# Substitutions at the interface between a nanobody and a Brucella DUF982 protein

The target is a DUF982 domain-containing protein from Brucella, or possibly one domain of it.

Target sequence: MSWGHPLKIHFESGPRIIRSSAGAAQCLLTVWPEDALDEDYRLALHACLNDIEGQPNDARSSFVAAAKSAGLLTTTLGQS

Starting nanobody, numbered sequentially along the chain: QVQLVESGGGSVQAGGSLRLSCAASGVTISTLVMGWFRQAPGKQREFVAAIWGSFGTTYYADSVKGRFTITRDNAKNTMYLQMDSLKPEDTAVYYCNAKDLSGPGRVKDYWGQGTQVTVSS

In silico complex, binder last:
Amino acid sequence: MSWGHPLKIHFESGPRIIRSSAGAAQCLLTVWPEDALDEDYRLALHACLNDIEGQPNDARSSFVAAAKSAGLLTTTLGQS
Amino acid sequence: QVQLVESGGGSVQAGGSLRLSCAASGVTISTLVMGWFRQAPGKQREFVAAIWGSFGTTYYADSVKGRFTITRDNAKNTMYLQMDSLKPEDTAVYYCNAKDLSGPGRVKDYWGQGTQVTVSS
Repeated sequence: MSWGHPLKIHFESGPRIIRSSAGAAQCLLTVWPEDALDEDYRLALHACLNDIEGQPNDARSSFVAAAKSAGLLTTTLGQS
Repeated sequence: QVQLVESGGGSVQAGGSLRLSCAASGVTISTLVMGWFRQAPGKQREFVAAIWGSFGTTYYADSVKGRFTITRDNAKNTMYLQMDSLKPEDTAVYYCNAKDLSGPGRVKDYWGQGTQVTVSS
């Protein structure tokens, strides 16, 4: 459903505000970097789809992990 | 060997309909996240629709909602895309995609070779 604390994710096409598992799944399915389809991505997509279906999940935290692994969060400042 | 084979592409006048099929072998589609993507010349590949889960939960790109319907037939191990009210903007190569999220490790991501859809005005 709606996430209490939205995320700002920085894609090559520009920033997006993610407010829900549906919005996150859309990003994972449409704009995710193809070289970042790692385990964090797999867990995030699985969790987001489970949340859409009303199953127990860690969708928001899993999506944050996938976004960090893909270098899509603002915390990428200071990376070499 | 995992193989996804698209069919049903072709040329149609605007306002017309087409039905795409994606026949899968080497995997069982009922356990996968199945999807359609498309790519027009000079553009990035874009998401069209997905279907997953025991009950066949669906998700559509906004540009196709209400015009396209994704379905699957688990007994035939085949996914479909019914495309109605076609527009010239729908002209693209359409790709079948399957993602296996069961793990462990990276997602197993499978793609078909694509089928051309051309919508003339």

All structures and effects described here are unverified predictions from a structural model, rather than measurements.

## The binder's CDR3 and CDR2 loops

The first candidate changes leucine 101 to aspartate in CDR3. The leucine packs against target Arg42, Leu45 and His46, and its backbone hydrogen-bonds to Arg42. With this substitution, affinity will probably fall sharply. Aspartate keeps the backbone bond but packs only against Leu45, suggesting that a short, charged group suits this largely nonpolar surface poorly, despite the nearby arginine.

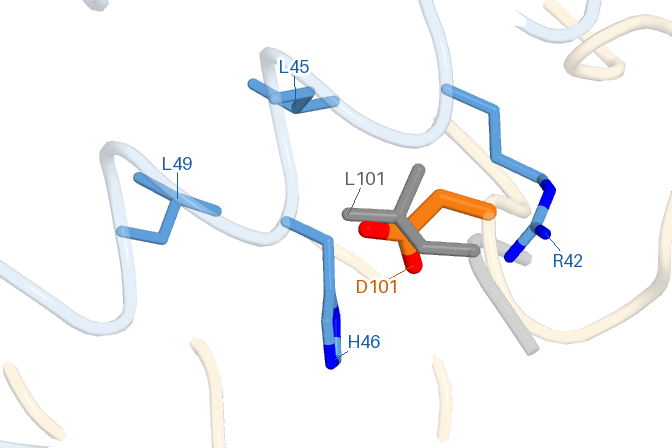
Leucine 101 (gray) to aspartate (orange), with target Arg42, Leu45, His46 and Leu49 (blue). These views use one predicted model apiece and draw its polar contacts as dashes; a bond that most other predictions lack is treated as absent in the text.

In CDR2, the next substitution is tryptophan 52 to methionine, removing a ring that rests on target Leu49 and Ile52. The binder is then predicted to hold on more tightly, and this candidate becomes the parent sequence. Methionine keeps the Leu49 contact. Binder Ser54 and Phe55 gain hydrogen bonds to target Glu53, while Thr57 loses its bond to that residue and Tyr59 its bond to target Gln26. A slimmer, flexible side chain may let the loop settle against the helix.

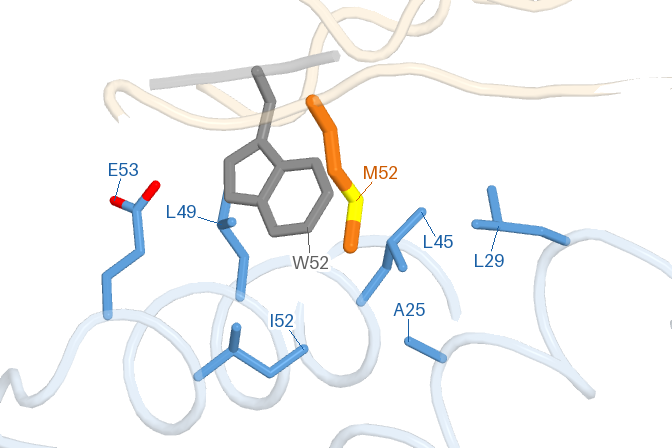
Tryptophan 52 to methionine, near target Leu29, Leu49, Ile52 and Glu53.

Glycine 105 to valine alters a CDR3 residue whose backbone bonds to target Arg42. This binder is expected to engage the target far less tightly than the parent sequence. The bond survives, although binder Lys99 leaves target Tyr41. The contacts explain little, but branching close to the backbone may strain the loop.

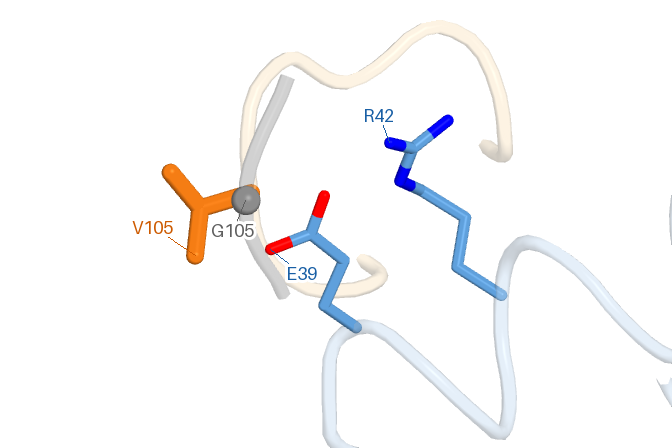
Glycine 105 to valine, beside target Glu39 and Arg42.

Methionine 52 to tyrosine returns a ring to the position facing target Leu49. Binding is likely to be poorer. Tyrosine touches both Leu49 and Glu53 of the target, but the backbone bond from binder Phe55 to Glu53 disappears. Like tryptophan, it may be too rigid and bulky for the loop to sit well.

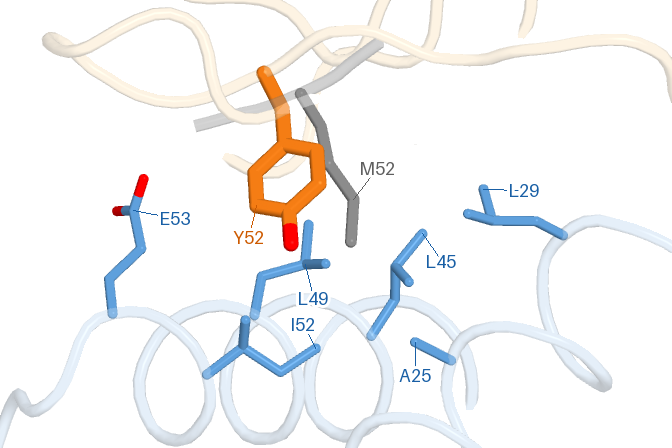
Methionine 52 to tyrosine, near target Leu49, Ile52 and Glu53.

## CDR3 around target Arg42

Leucine 101 to tyrosine enlarges the side chain lying on target Arg42, Leu45 and His46. The variant is predicted to associate less readily than the parent sequence. The ring trades packing on Arg42 for Leu49, while binder Arg106 loses target Leu37 and Asp38. The extra bulk seems to disturb the rest of CDR3.

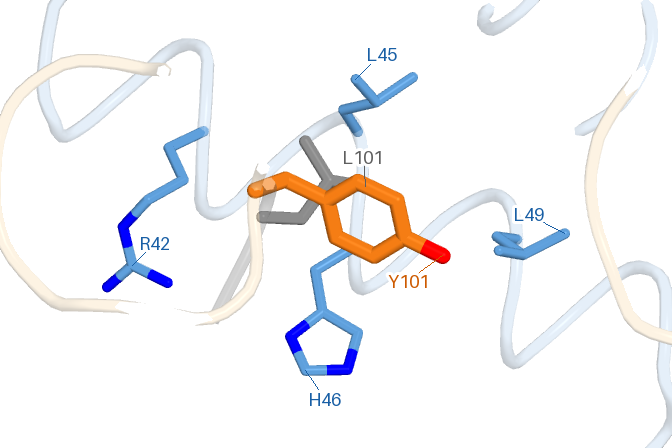
Leucine 101 to tyrosine, with target Arg42, Leu45, His46 and Leu49.

Valine 107 to arginine replaces a residue nestled among target Leu37, Tyr41 and Arg42. Affinity will probably drop steeply. The arginine finds no stable contact, and binder Gly105 and Arg106 lose hydrogen bonds to the target. A long, positive side chain presumably fits badly in a small nonpolar niche bordered by another arginine.

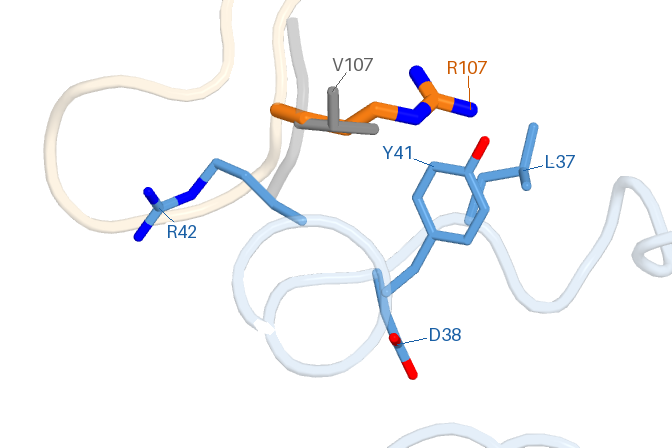
Valine 107 to arginine, among target Leu37, Asp38, Tyr41 and Arg42.

Leucine 101 to isoleucine changes only the shape of the group on target Arg42, Leu45 and His46. The binder is expected to hold on more loosely than the parent sequence. Those contacts all persist, but binder Arg106 and Val107 part from target Leu37. Moving the branch nearer the backbone may shift the loop.

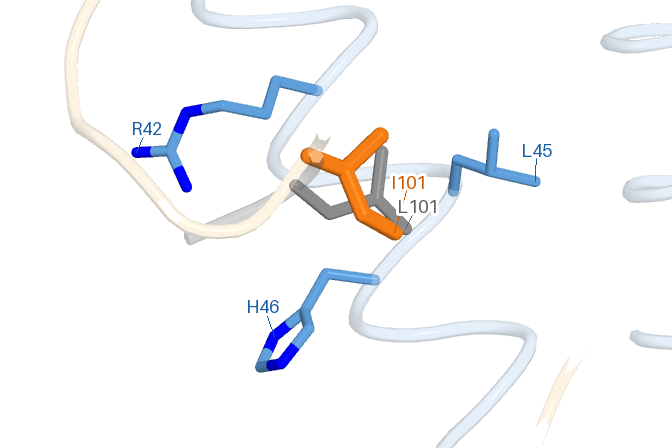
Leucine 101 to isoleucine, against target Arg42, Leu45 and His46.

Serine 102 to proline affects a residue that only grazes target Arg42. The modelled binder engages the target much less tightly. Proline remains peripheral, yet binder Leu101 loses target His46 and Gly105 loses its bond to Arg42. Restricting the backbone here probably misplaces the neighbouring residues.

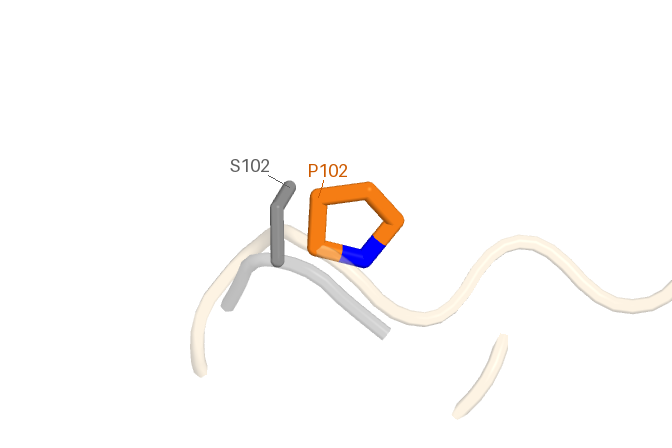
Serine 102 to proline, with no target residue close enough to be drawn.

Valine 107 to phenylalanine brings a larger nonpolar group to target Leu37, Tyr41 and Arg42. Binding is likely to be far poorer. The ring touches the same residues as valine, while binder Arg106 comes off target Asp38. Together with the arginine result, this suggests that the niche limits size.

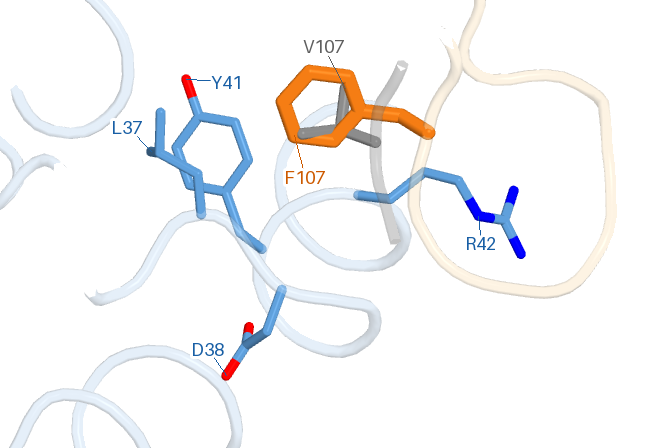
Valine 107 to phenylalanine, among target Leu37, Asp38, Tyr41 and Arg42.

Leucine 101 to proline places a small ring where leucine meets target Arg42, Leu45 and His46. The variant is predicted to associate about as readily as the parent sequence, which is retained. Proline keeps the backbone bond and packs on Leu45 and His46, and binder Val33 and Lys99 also reach Leu45. These additions may offset the lost packing on Arg42.

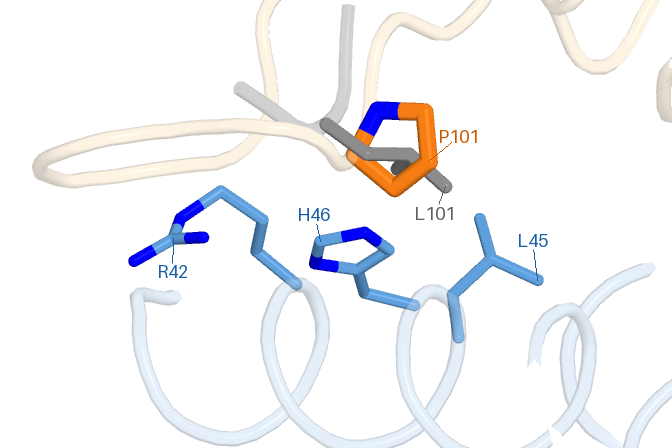
Leucine 101 to proline, against target Arg42, Leu45 and His46.

## The margins of the interface

Glycine 53 to alanine adds a methyl group where CDR2 brushes target Leu49 and Glu53. Affinity will probably decrease greatly. Alanine makes no lasting contact, and binder Ser54 loses both its backbone and side-chain bonds to target Glu53. The turn may need the close approach or backbone freedom that glycine allows.

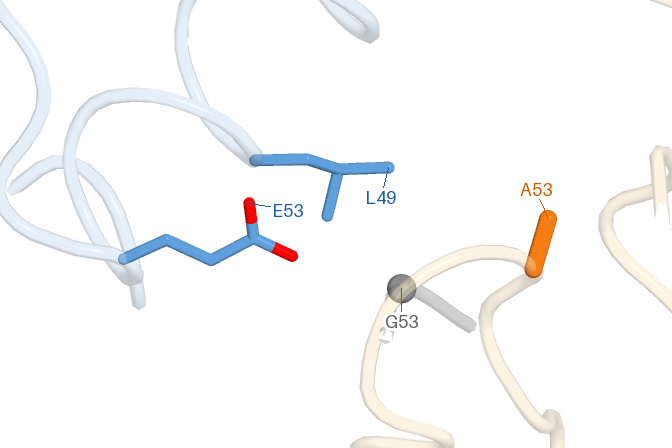
Glycine 53 to alanine, near target Leu49 and Glu53.

Serine 54 to asparagine changes the residue that makes those bonds to target Glu53. The binder is expected to hold on about as tightly as the parent sequence, and the substitution is not kept. Only the backbone bond remains, implying that the serine hydroxyl contributes little.

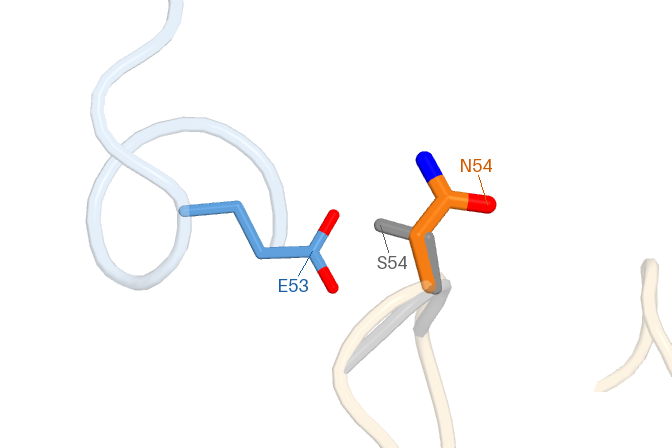
Serine 54 to asparagine, beside target Glu53.

Aspartate 100 to tyrosine alters a CDR3 residue with only marginal contact to target Arg42. The binder is predicted to engage the target far less tightly, although its placement is too uncertain to read contacts from. The aspartate might support the loop's shape, but the cause remains open.

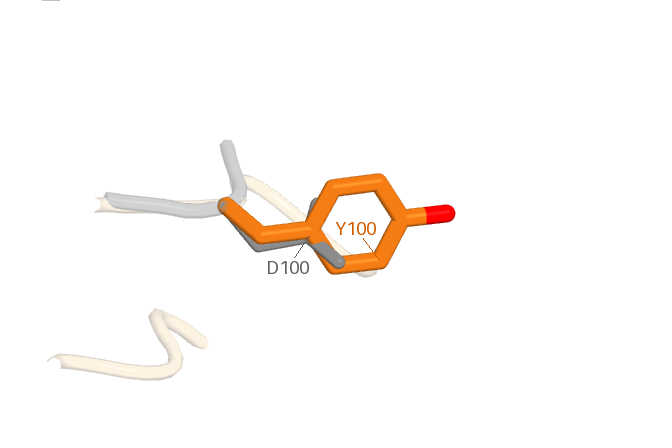
Aspartate 100 to tyrosine, overlaid on the parent's pose, with no target residue close enough to be drawn.

In CDR1, valine 33 to tyrosine enlarges a side chain that lightly touches target Leu29 and Leu45. Binding is likely to be much poorer. Tyrosine packs on target Leu29 and Leu49, but the binder shifts, and its Ser54 and Phe55 lose their bonds to target Glu53. The ring appears to act as a wedge.

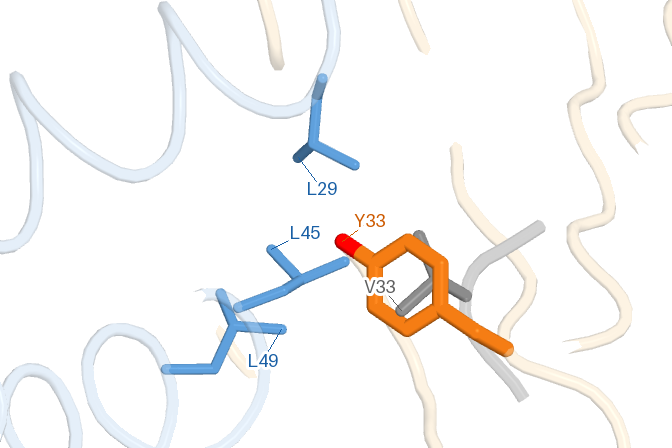
Valine 33 to tyrosine, with target Leu29, Leu45 and Leu49.

Aspartate 109 to isoleucine replaces a charged CDR3 residue just within reach of target Leu37. The variant is predicted to associate more readily and becomes the parent sequence, carrying Met52 with it. Isoleucine packs against Leu37, and binder Tyr59 gains a bond to the backbone of target Ala22. A hydrocarbon side chain plausibly covers the leucine better than a carboxylate can.

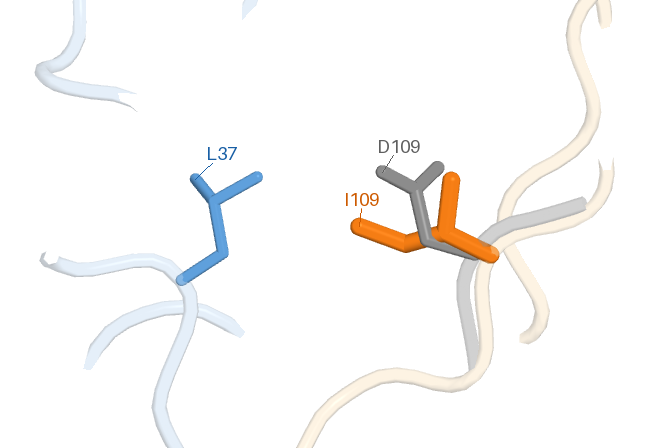
Aspartate 109 to isoleucine, beside target Leu37.

## The loops along the helix from target Glu39 to Glu53

Leucine 101 to threonine brings a small polar group to the site on target Arg42, Leu45 and His46. Affinity will probably fall far below that of the parent sequence. Threonine hydrogen-bonds to His46 but gives up Leu45 and the backbone bond to Arg42. Polar bonding seems a poor exchange for nonpolar cover, and threonine also shares isoleucine's early branch.

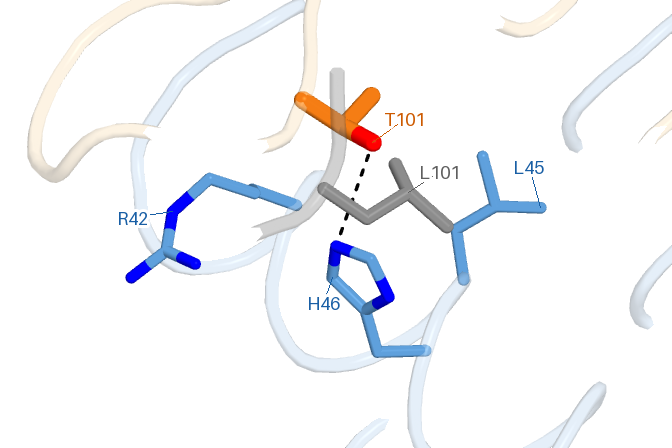
Leucine 101 to threonine, against target Arg42, Leu45 and His46.

Glycine 105 to tyrosine adds a ring to the residue bonded through its backbone to target Arg42. The binder is expected to hold on about as tightly as the parent sequence, which stays in place. The contacts are unchanged. Since tyrosine fits, the earlier cost of valine more likely reflects its branching than its size.

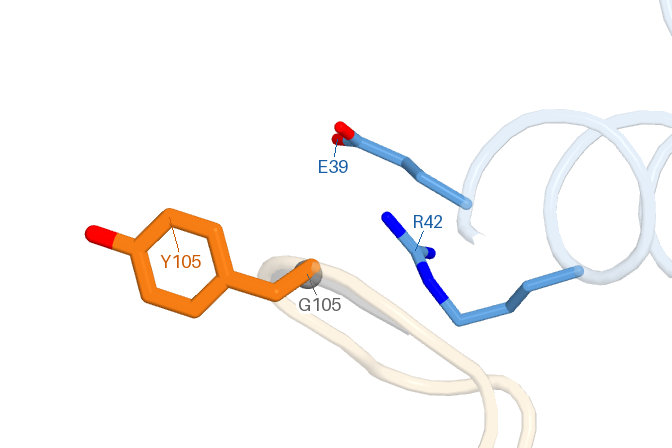
Glycine 105 to tyrosine, beside target Glu39 and Arg42.

Glycine 53 to histidine introduces a ring at the edge of target Leu49 and Glu53. The modelled binder engages the target far less tightly. Histidine only skims Leu49, and binder Ser54 and Phe55 lose their backbone bonds to target Glu53. As with alanine, the turn appears to be displaced.

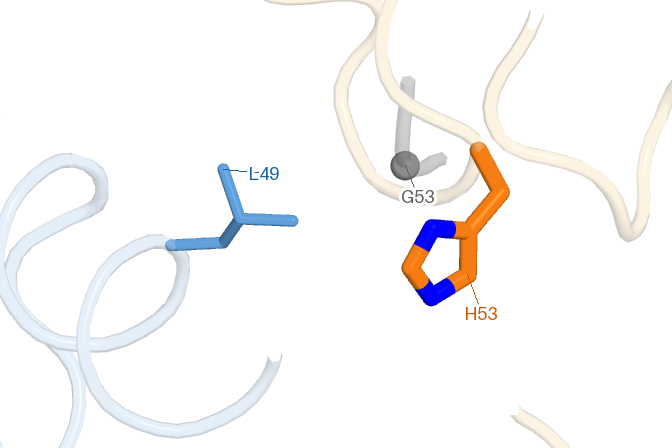
Glycine 53 to histidine, near target Leu49, with the parent overlaid on the new pose.

Glycine 53 to lysine offers a positive charge where glycine skirts target Leu49 and Glu53. Binding is likely to be much poorer. Lysine forms no salt bridge and merely grazes target His46, while binder Tyr59 loses its bond to target Ala22. These changes explain little, but the cost of such different replacements points to a need for glycine itself.

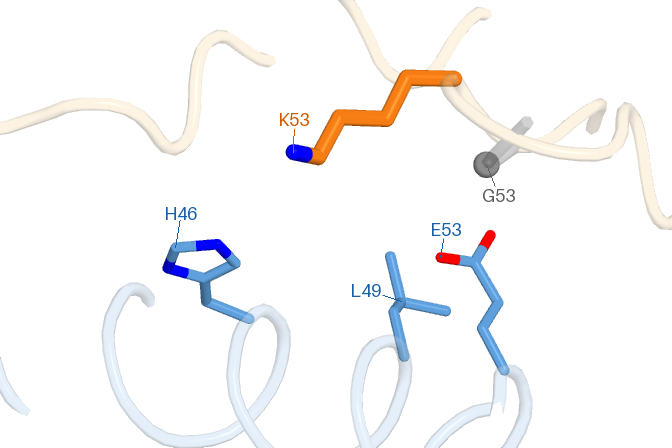
Glycine 53 to lysine, with target His46, Leu49 and Glu53.

## What the predictions favor at this interface

The best design combines tryptophan 52 to methionine with aspartate 109 to isoleucine. Its interface is modelled with confidence, and it is predicted to bind far better than the starting nanobody.

Final sequence: QVQLVESGGGSVQAGGSLRLSCAASGVTISTLVMGWFRQAPGKQREFVAAIMGSFGTTYYADSVKGRFTITRDNAKNTMYLQMDSLKPEDTAVYYCNAKDLSGPGRVKIYWGQGTQVTVSS

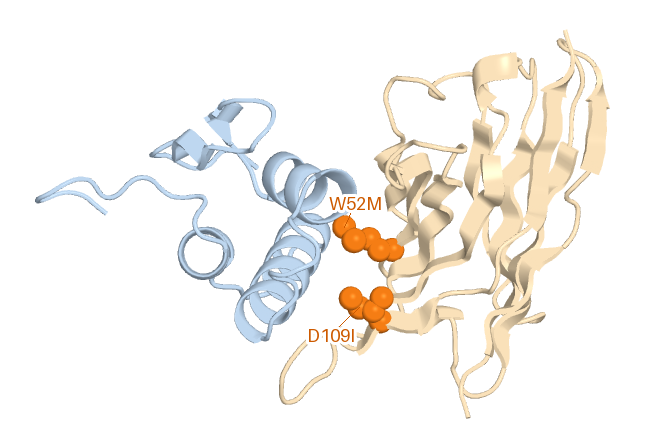
The final complex, with the target pale blue, the binder pale orange and the substituted side chains as orange spheres.

The predictions favor closely fitted nonpolar side chains. In CDR3, binder position 101 suits leucine or proline against target Leu45 and His46, position 107 suits a small valine among target Leu37, Tyr41 and Arg42, and isoleucine at 109 adds cover for Leu37. In CDR2, flexible Met52 lies on target Leu29 and Leu49. Around these, binder Phe47 and Tyr59 pack on the target helix bearing Leu29, and binder Arg45 forms a salt bridge with target Glu34, although none of these was varied.

The binder's backbone also anchors it, bonding to target Arg42 from positions 101 and 105 and to target Glu53 from 54 and 55. The predictions favor keeping Gly53, Asp100 and Ser102, which touch little but may shape the loops. They argue against aromatic bulk at binder positions 33, 52, 101 and 107, charged or polar groups at 101 and 107, and branching next to the backbone at 101 and 105.